An exposed phenylalanine stands out at this site on a cold-shock protein from Alphaproteobacteria. The starting binder, a 119-residue nanobody, gathers side chains from its framework and all three binding loops (CDR1, CDR2 and CDR3) around that ring.

Target sequence: MAEVIHCIITSSLEGKGAFGVRKDTDENCYFPVSVAEALDIEAFEEVEAIVVRNDRADPAWRAIKARRVERT

Starting nanobody: EVQLVESGGGLVQAGGSLRLSCAASGFTFSDYAMGWYRQAPGKQRVVVASIRKNGGTNYPDSVKGRFTISRDNAKNTVYLQMNSLKPEDTAVYYCAKAASYSPPGGFHWGQGTQVTVSS

The two are predicted to dock like this:
């Protein structure tokens, strides 16, 4: 059920969370505010995430935990 | 309508430099992060630089120290300064605009500009 994958962040909004796409499938992934704000993530950043299928059809995936892969 | 137009590509010898430009229109430029990606033949498109709306930058190790992204919000333009070019930097380079959050979407891409580094 849970998968460890890499996502590229496509958007974020303070207080709301972030969206990204799985590098392997291009499917959308939602990053809830609790995950997104802890990392201070922004578009174009790569994260490694533990994802599960979302209850919604789009985005198909939801991150439950994530970490940055690359640093400035 | 969002438009991103890259320029500044060309043929350069190894060790040389190029400066790419991306002219943006159709959106509030200062509200969005911008990036540069590249795609070599037979490979996936990969990020080589990004710049936050506040100016913070990020680079993969393969180009860090050689490539510099910058933005000029007054000119709606993002730049990529490429120094110490290597043949492995040969690719089509694409400008990218971050997606809107609401509604969620994908990046917007330019048409690309070819960079060829000869040995």
């Amino acid at each position: 059920m849970a998968e460890v994958i890499h996502c590229i962040i496509t958007s974020s909004l303070e207080g709301k969370g972030a969206f990204g796409v799985r590098k392997d499938t291009d499917e959308n992934c939602y990053f809830p505010v609790s995950v997104a704000e802890a990392l201070d993530i922004e578009a174009f950043e790569e994260v490694e995430a533990i994802v599960v299928r979302n209850d919604r059809a789009d985005p198909a995936w939801r991150a439950i935990k994530a970490r940055r892969v690359e640093r400035t | 309508e969002v438009q991103l137009v890259e320029s500044g590509g060309g043929l350069v010898q190894a060790g040389g430099s190029l400066r790419l430009s991306c002219a943006a229109s159709g959106f509030t430029f200062s509200d969005y992060a911008m990036g540069w990606y590249r795609q070599a033949p037979g490979k996936q498109r990969v990020v080589v630089a990004s710049i936050r709306k506040n100016g913070g930058t990020n680079y993969p190790d393969s180009v860090k120290g050689r490539f510099t992204i910058s933005r000029d919000n007054a000119k709606n333009t993002v730049y990529l300064q490429m120094n110490s070019l290597k043949p492995e930097d040969t690719a089509v380079y694409y400008c990218a605009k971050a997606a809107s959050y609401s509604p969620p979407g994908g990046f917007h891409w330019g048409q690309g500009t070819q960079v060829t580094v000869s040995s």

All structures and binding outcomes here come from computation, not from experiment. Residues are numbered sequentially along each chain, without an antibody numbering scheme.

The ring belongs to target Phe44. Beside it, binder Arg52 forms salt bridges with target Asp40 and Glu45, while CDR3 extends across the strands that carry target Thr10 and Phe19. Each round makes one substitution in the reference, meaning the best binder so far, and a substitution is carried forward only if it improves the prediction.

## Round 1: Met34Val

Does Met34Val make this nanobody a better or a worse binder?

Prediction: A worse one. In CDR1, methionine and valine both merely graze target Phe44. The variant also brings binder Asp61 near target Glu70, and repulsion between these acids may contribute, but the contacts at position 34 do not explain the decline.

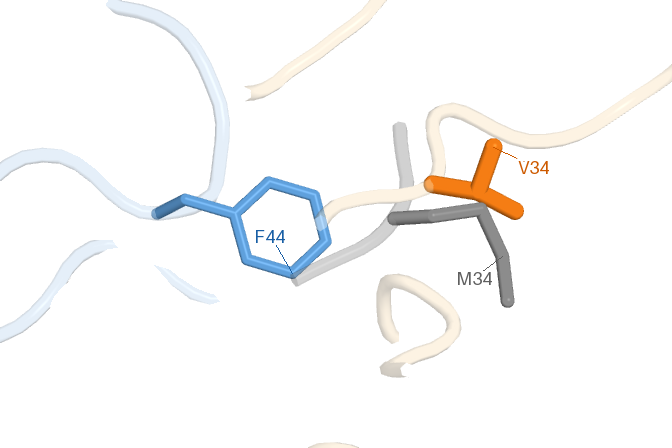
Met34Val beside target Phe44, with the old side chain in gray, the new one in orange and the target in blue. The close-ups each come from a single predicted structure, whose polar contacts are dashed; some don't hold up in repeat predictions, and the text doesn't count them.

## Round 2: Ala96Tyr

Suppose you could order the Ala96Tyr variant: should you expect it to bind better or worse than the reference?

Prediction: Far worse. Ala96, at the base of CDR3, rests against target Phe44, and with tyrosine there the complex cannot be modelled reliably. The small methyl group probably leaves the target's ring room that a second ring would take away.

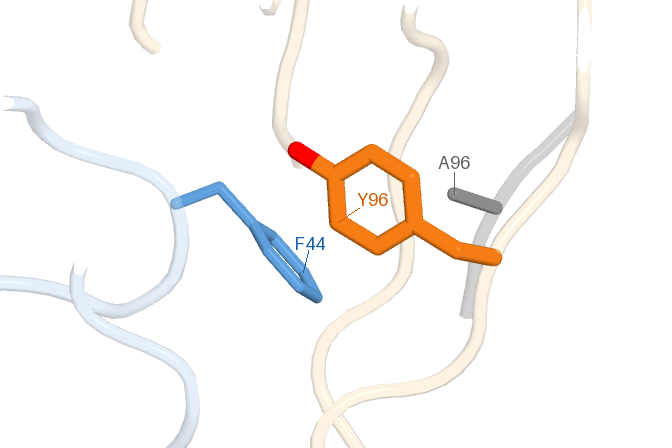
Ala96Tyr and target Phe44.

## Round 3: Ser100Glu

If you try Ser100Glu, what do you anticipate for binding?

Prediction: Essentially no change. Serine and glutamate alike only brush target Ser11, so this CDR3 side chain seems peripheral enough to accept extra length and a negative charge. The reference keeps serine.

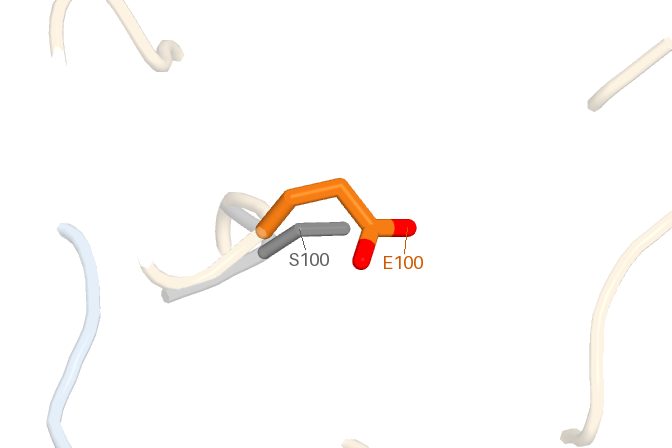
Ser100Glu, with no target residue near enough to be drawn.

## Round 4: Tyr101Ile

If we make Tyr101Ile, do we expect to lose affinity?

Prediction: Yes, a great deal. Tyr101 in CDR3 lies against target Ser11, Ser12, Leu13, Lys16, Gly17, Ala18 and Phe19, and hydrogen-bonds to the backbone of that lysine. Isoleucine yields no dependable binding arrangement. Although hydrophobic, its branched shape probably cannot cover this surface as a flat ring does.

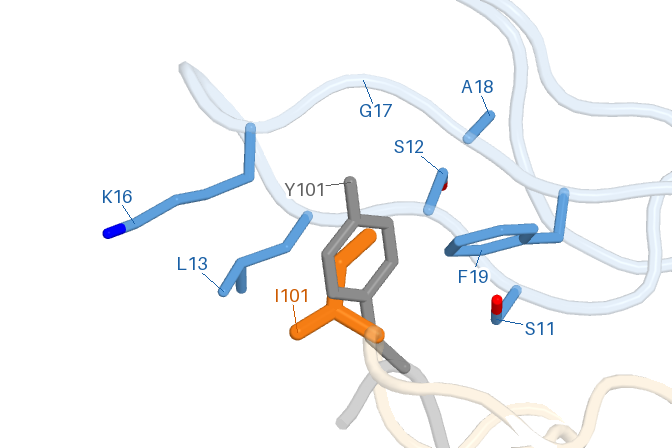
Tyr101Ile among target Ser11 to Leu13 and Lys16 to Phe19.

## Round 5: Ala99Asn

How does predicted affinity respond to Ala99Asn?

Prediction: It falls steeply. Ala99 in CDR3 sits against target Thr10, and their backbones share a hydrogen bond. With asparagine, the nanobody's placement becomes uncertain. Backbone pairing needs a close approach, which a larger, polar side chain may disturb.

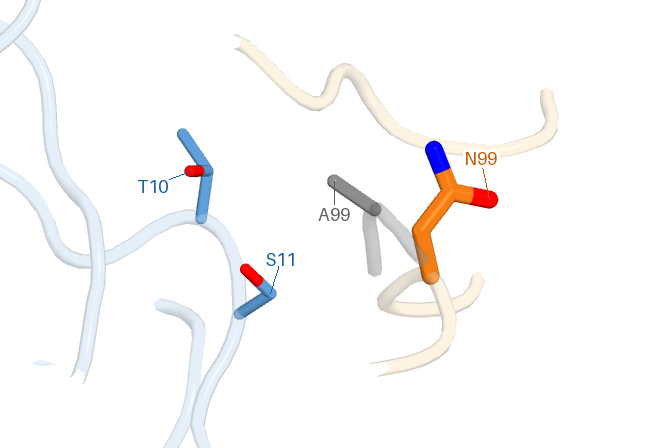
Ala99Asn next to target Thr10 and Ser11.

## Round 6: Ser100Lys

Does Ser100Lys impair binding to the target?

Prediction: Yes, binding weakens. Lysine, like serine, makes only glancing contact with target Ser11, so the contacts offer no explanation. Since glutamate is tolerated here, the positive charge is a possible cause.

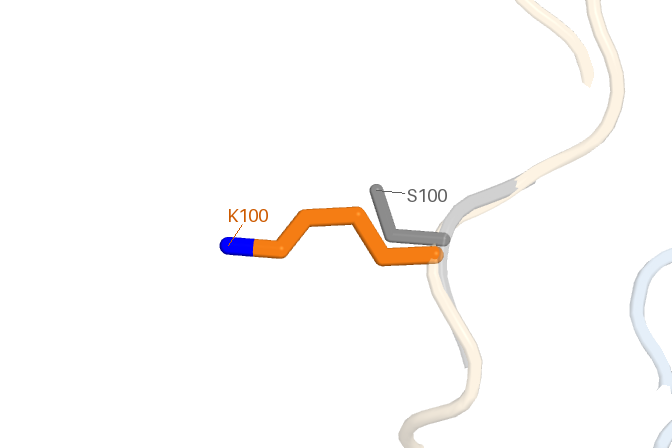
Ser100Lys, with no target residue within drawing range.

## Round 7: Ala98Trp

Would you judge the nanobody a better or a worse binder with Ala98Trp?

Prediction: A much worse binder. Ala98 in CDR3 presses against target Phe44, whereas the tryptophan variant finds no convincing fit. A space that suits a methyl group is unlikely to hold two fused rings.

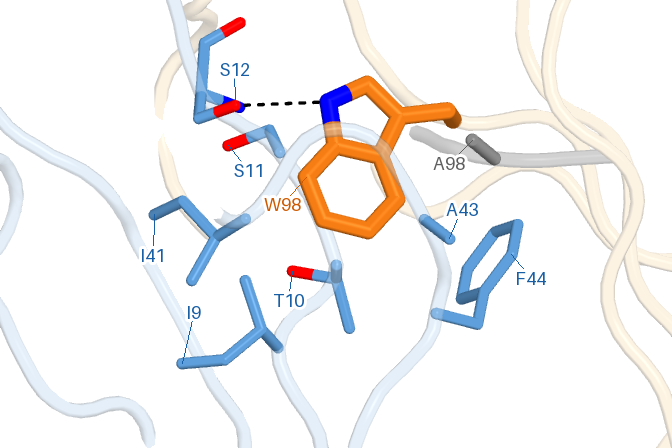
Ala98Trp with nearby target residues, including Thr10, Ile41, Ala43 and Phe44.

## Round 8: Ala98Gly

If you order the Ala98Gly variant, is it likely to bind better or worse than the reference?

Prediction: Worse, by a wide margin. Glycine removes the methyl group that meets target Phe44, and no trustworthy complex emerges. Avoiding bulk is apparently not enough: alanine may both fill a small gap and keep the loop less flexible than glycine does.

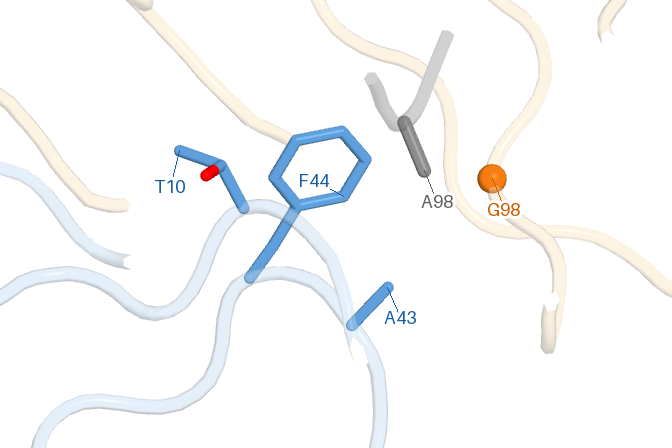
Ala98Gly near target Thr10, Ala43 and Phe44.

## Round 9: Tyr101Ser

What outcome would you anticipate from Tyr101Ser?

Prediction: A large decline. Tyrosine's broad contact with the target, from Ser11 across to Phe19, gives way to a complex too uncertain to interpret. Serine retains a hydroxyl group but presumably offers too little surface to replace the ring.

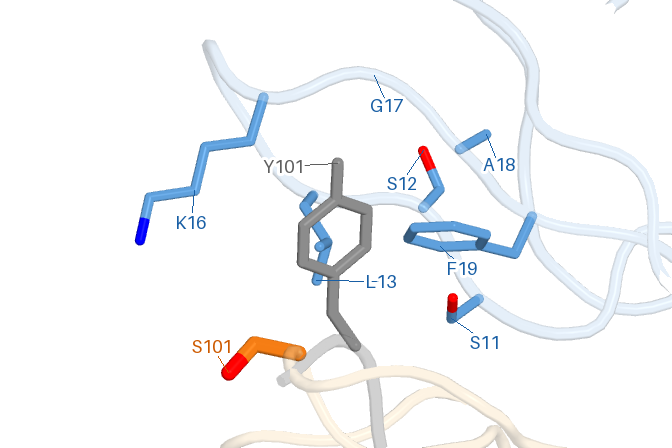
Tyr101Ser with target residues including Leu13, Lys16 and Phe19.

## Round 10: Asn58Tyr

Is Asn58Tyr expected to cost us affinity?

Prediction: Yes, affinity falls. Asn58 in CDR2 lightly touches target Glu45 and Arg71, and tyrosine keeps only the faint contact with Arg71. Its rigid ring may be the wrong shape to settle against Glu45, though such marginal contacts are thin evidence.

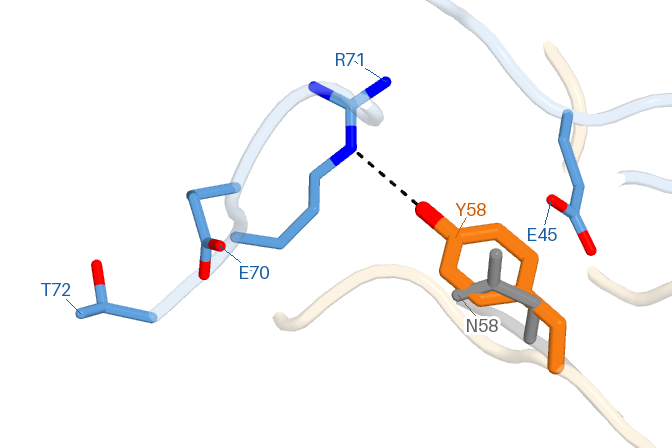
Asn58Tyr near target Glu45, Glu70, Arg71 and Thr72.

## Round 11: Tyr101Asp

What change in predicted affinity follows from Tyr101Asp?

Prediction: It drops sharply. Tyrosine covers the target patch around Leu13, Gly17 and Phe19, but the aspartate variant cannot be placed with confidence. Aspartate is short, and its charge is costly to remove from water, so it probably suits this patch poorly on both counts.

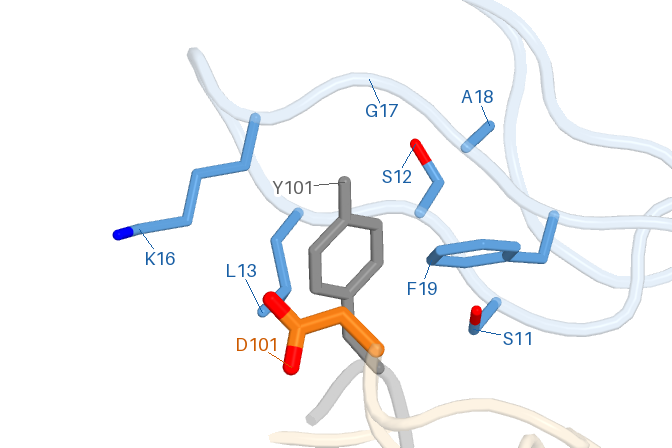
Tyr101Asp beside target Ser11 to Leu13 and Lys16 to Phe19.

## Round 12: Gly35Arg

Is binding impaired by Gly35Arg?

Prediction: Yes, severely. Gly35 in CDR1 lies just within reach of target Phe44, and arginine leaves the complex without a reliable geometry. Glycine may matter here for the space it leaves, which a long, charged side chain would crowd.

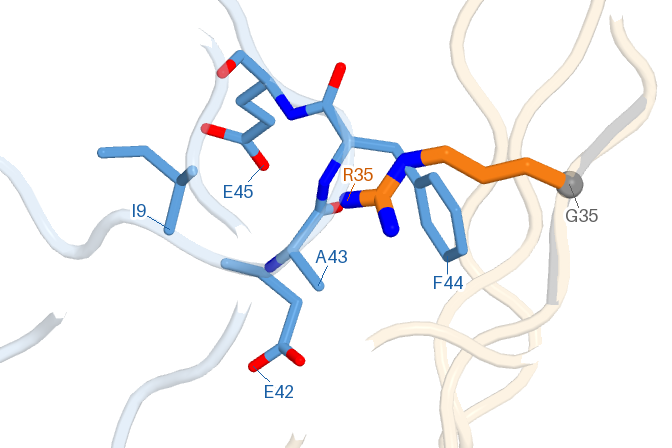
Gly35Arg laid onto the reference's pose, near target Ile9 and Glu42 to Glu45.

## Round 13: Tyr101Phe

Does Tyr101Phe turn the nanobody into a better or a worse binder?

Prediction: A better binder, and it becomes the new reference. Phenylalanine covers the same target residues as tyrosine, Ser11 to Leu13 and Lys16 to Phe19, while giving up the hydrogen bond to the Lys16 backbone. Elsewhere, binder Ala33 loses its contact with target Phe44.

Set beside isoleucine, serine and aspartate, this suggests that the aromatic ring is what position 101 needs. Tyrosine's hydrogen bond may not repay the cost of taking its hydroxyl out of water.

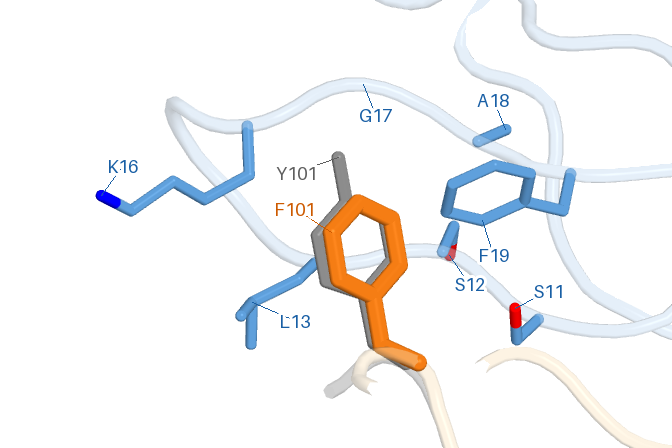
Tyr101Phe amid target residues including Ser11, Leu13, Lys16 and Phe19.

## Round 14: Ala98Leu

Before ordering the Ala98Leu variant, would you expect better or worse binding than the reference offers?

Prediction: Much worse. Alanine's contact with target Phe44 is replaced by a poorly defined complex. Leucine ordinarily pairs well with an aromatic ring, so size is a likelier obstacle than chemistry.

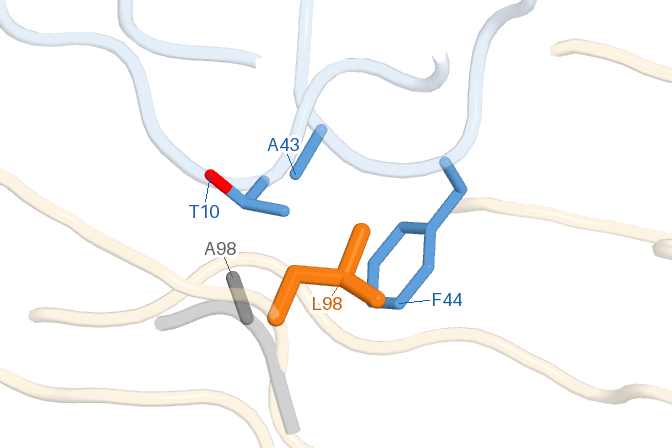
Ala98Leu superimposed on the reference's pose, with target Thr10, Ala43 and Phe44.

## Round 15: Gly106Arg

If you put Gly106Arg into the binder, what should happen to binding?

Prediction: An improvement. Gly106 in CDR3 has no lasting contact with the target. Arginine lies against target Val21, forms a salt bridge with target Asp26 and hydrogen-bonds to that residue's backbone. Its hydrocarbon stem and charged tip seem well matched to a nonpolar side chain next to an acid.

Two other changes may help: binder Ala33 regains contact with target Phe44, and the backbone of binder Ser100 gains a hydrogen bond to target Ser11. The reference now carries Tyr101Phe + Gly106Arg.

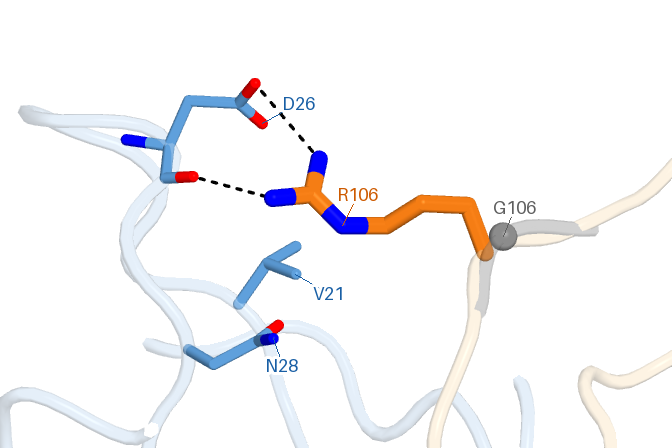
Gly106Arg with target Val21, Asp26 and Asn28.

## Round 16: Asn58Leu

If we make Asn58Leu, do we lose predicted affinity?

Prediction: No, we gain it. In the current reference, Asn58 makes no consistent target contact, whereas leucine settles against target Glu45. Glutamate has nonpolar carbons beneath its charged end, and leucine may fit them in a way that the larger, flatter tyrosine does not. Asn58Leu joins the reference.

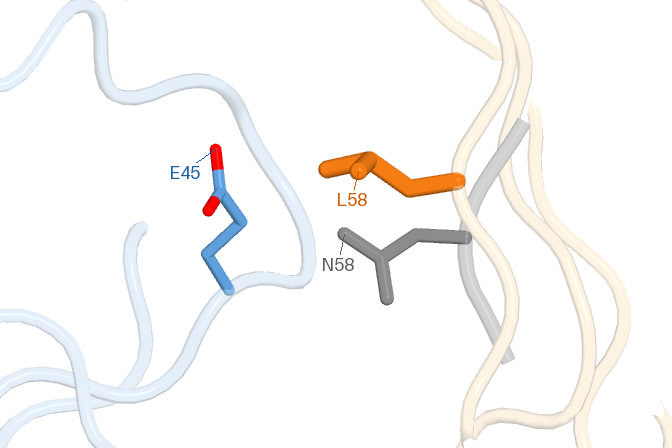
Asn58Leu beside target Glu45.

## Round 17: Phe107Leu

What does Phe107Leu do to predicted affinity?

Prediction: It lowers it. Phe107 in CDR3 spans target Ile8, Thr10 and Phe44. Leucine holds on to Thr10 and Phe44 but loses Ile8, suggesting that the ring's reach is needed to cover this largely nonpolar surface.

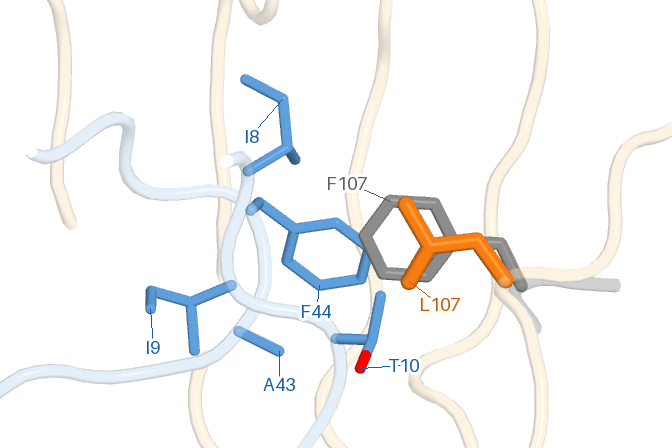
Phe107Leu with target Ile8, Ile9, Thr10, Ala43 and Phe44.

## Round 18: Ala98His

Would Ala98His harm the nanobody's binding?

Prediction: Yes, greatly. Alanine fits against target Phe44, but histidine produces no credible bound arrangement. With tryptophan, leucine and glycine also faring badly, the simplest reading is that position 98 calls for a side chain of just about alanine's size.

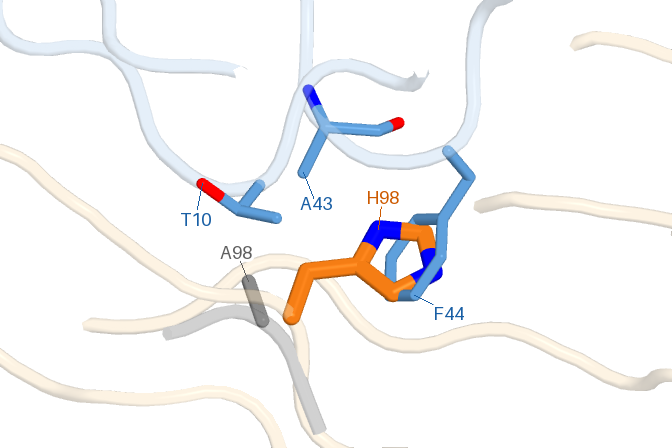
Ala98His overlaid on the reference's pose, near target Thr10, Ala43 and Phe44.

## Round 19: Ala33Leu

Does Ala33Leu give a better or a worse binder?

Prediction: A far worse one. In the reference, Ala33 of CDR1 rests on target Glu42, while leucine meets target Phe44 instead. Binder Arg52 loses both its salt bridge to target Asp40 and its hydrogen bond to that residue's backbone, and pairs with target Glu42.

The extra bulk probably displaces this polar anchor. Neither the new salt bridge nor added packing of binder Arg106 against target Asp26 appears to compensate.

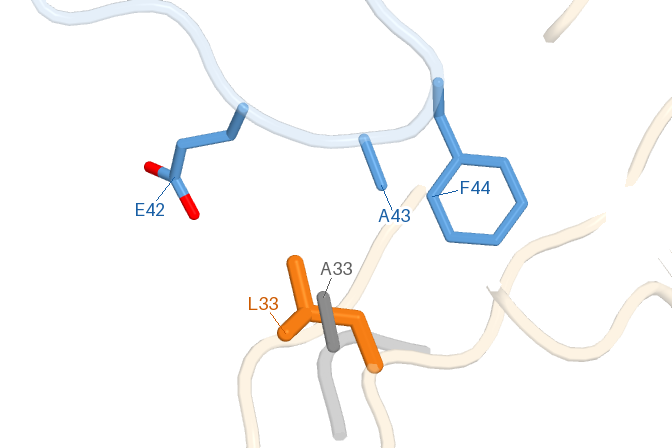
Ala33Leu next to target Glu42, Ala43 and Phe44.

## What this target wants

The best design carries Asn58Leu + Tyr101Phe + Gly106Arg. It is predicted to bind far better than the starting nanobody, and its interface is modelled with confidence.

Final nanobody: EVQLVESGGGLVQAGGSLRLSCAASGFTFSDYAMGWYRQAPGKQRVVVASIRKNGGTLYPDSVKGRFTISRDNAKNTVYLQMNSLKPEDTAVYYCAKAASFSPPGRFHWGQGTQVTVSS

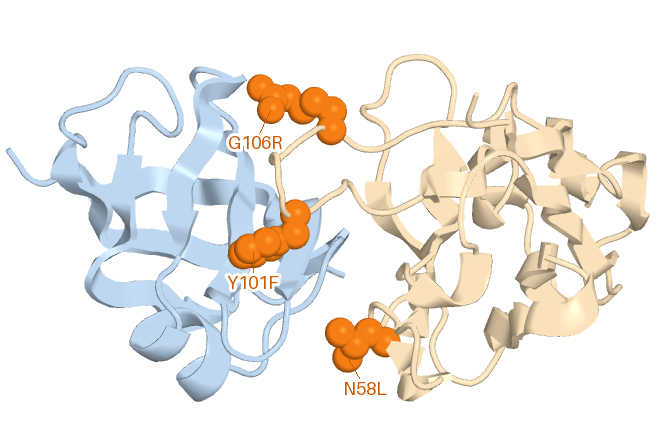
The final complex, with the target in pale blue, the binder in pale orange and the side chains from Asn58Leu + Tyr101Phe + Gly106Arg as orange spheres.

The predictions favor a close-fitting pocket for target Phe44, lined by binder Tyr37, Ser50, Ala96, Ala98 and Phe107, the last also reaching target Ile8. In and around that pocket the binder does best with small residues: glycine at 35 and alanine at 33, 96 and 98. Alanine is also favored at binder position 99, where the backbone pairs with target Thr10.

Away from the pocket, they favor an aromatic ring at binder position 101, preferably phenylalanine, over the target patch around Leu13 and Phe19. Binder arginines at 52 and 106 anchor to target Asp40 and Asp26 respectively, each engaging both side chain and backbone, and leucine at 58 adds packing against target Glu45.

The binder changes to avoid, on these predictions, are added bulk at the small positions, glycine at 98, loss of the ring at 101 or 107, valine at 34, tyrosine at 58 and lysine at 100.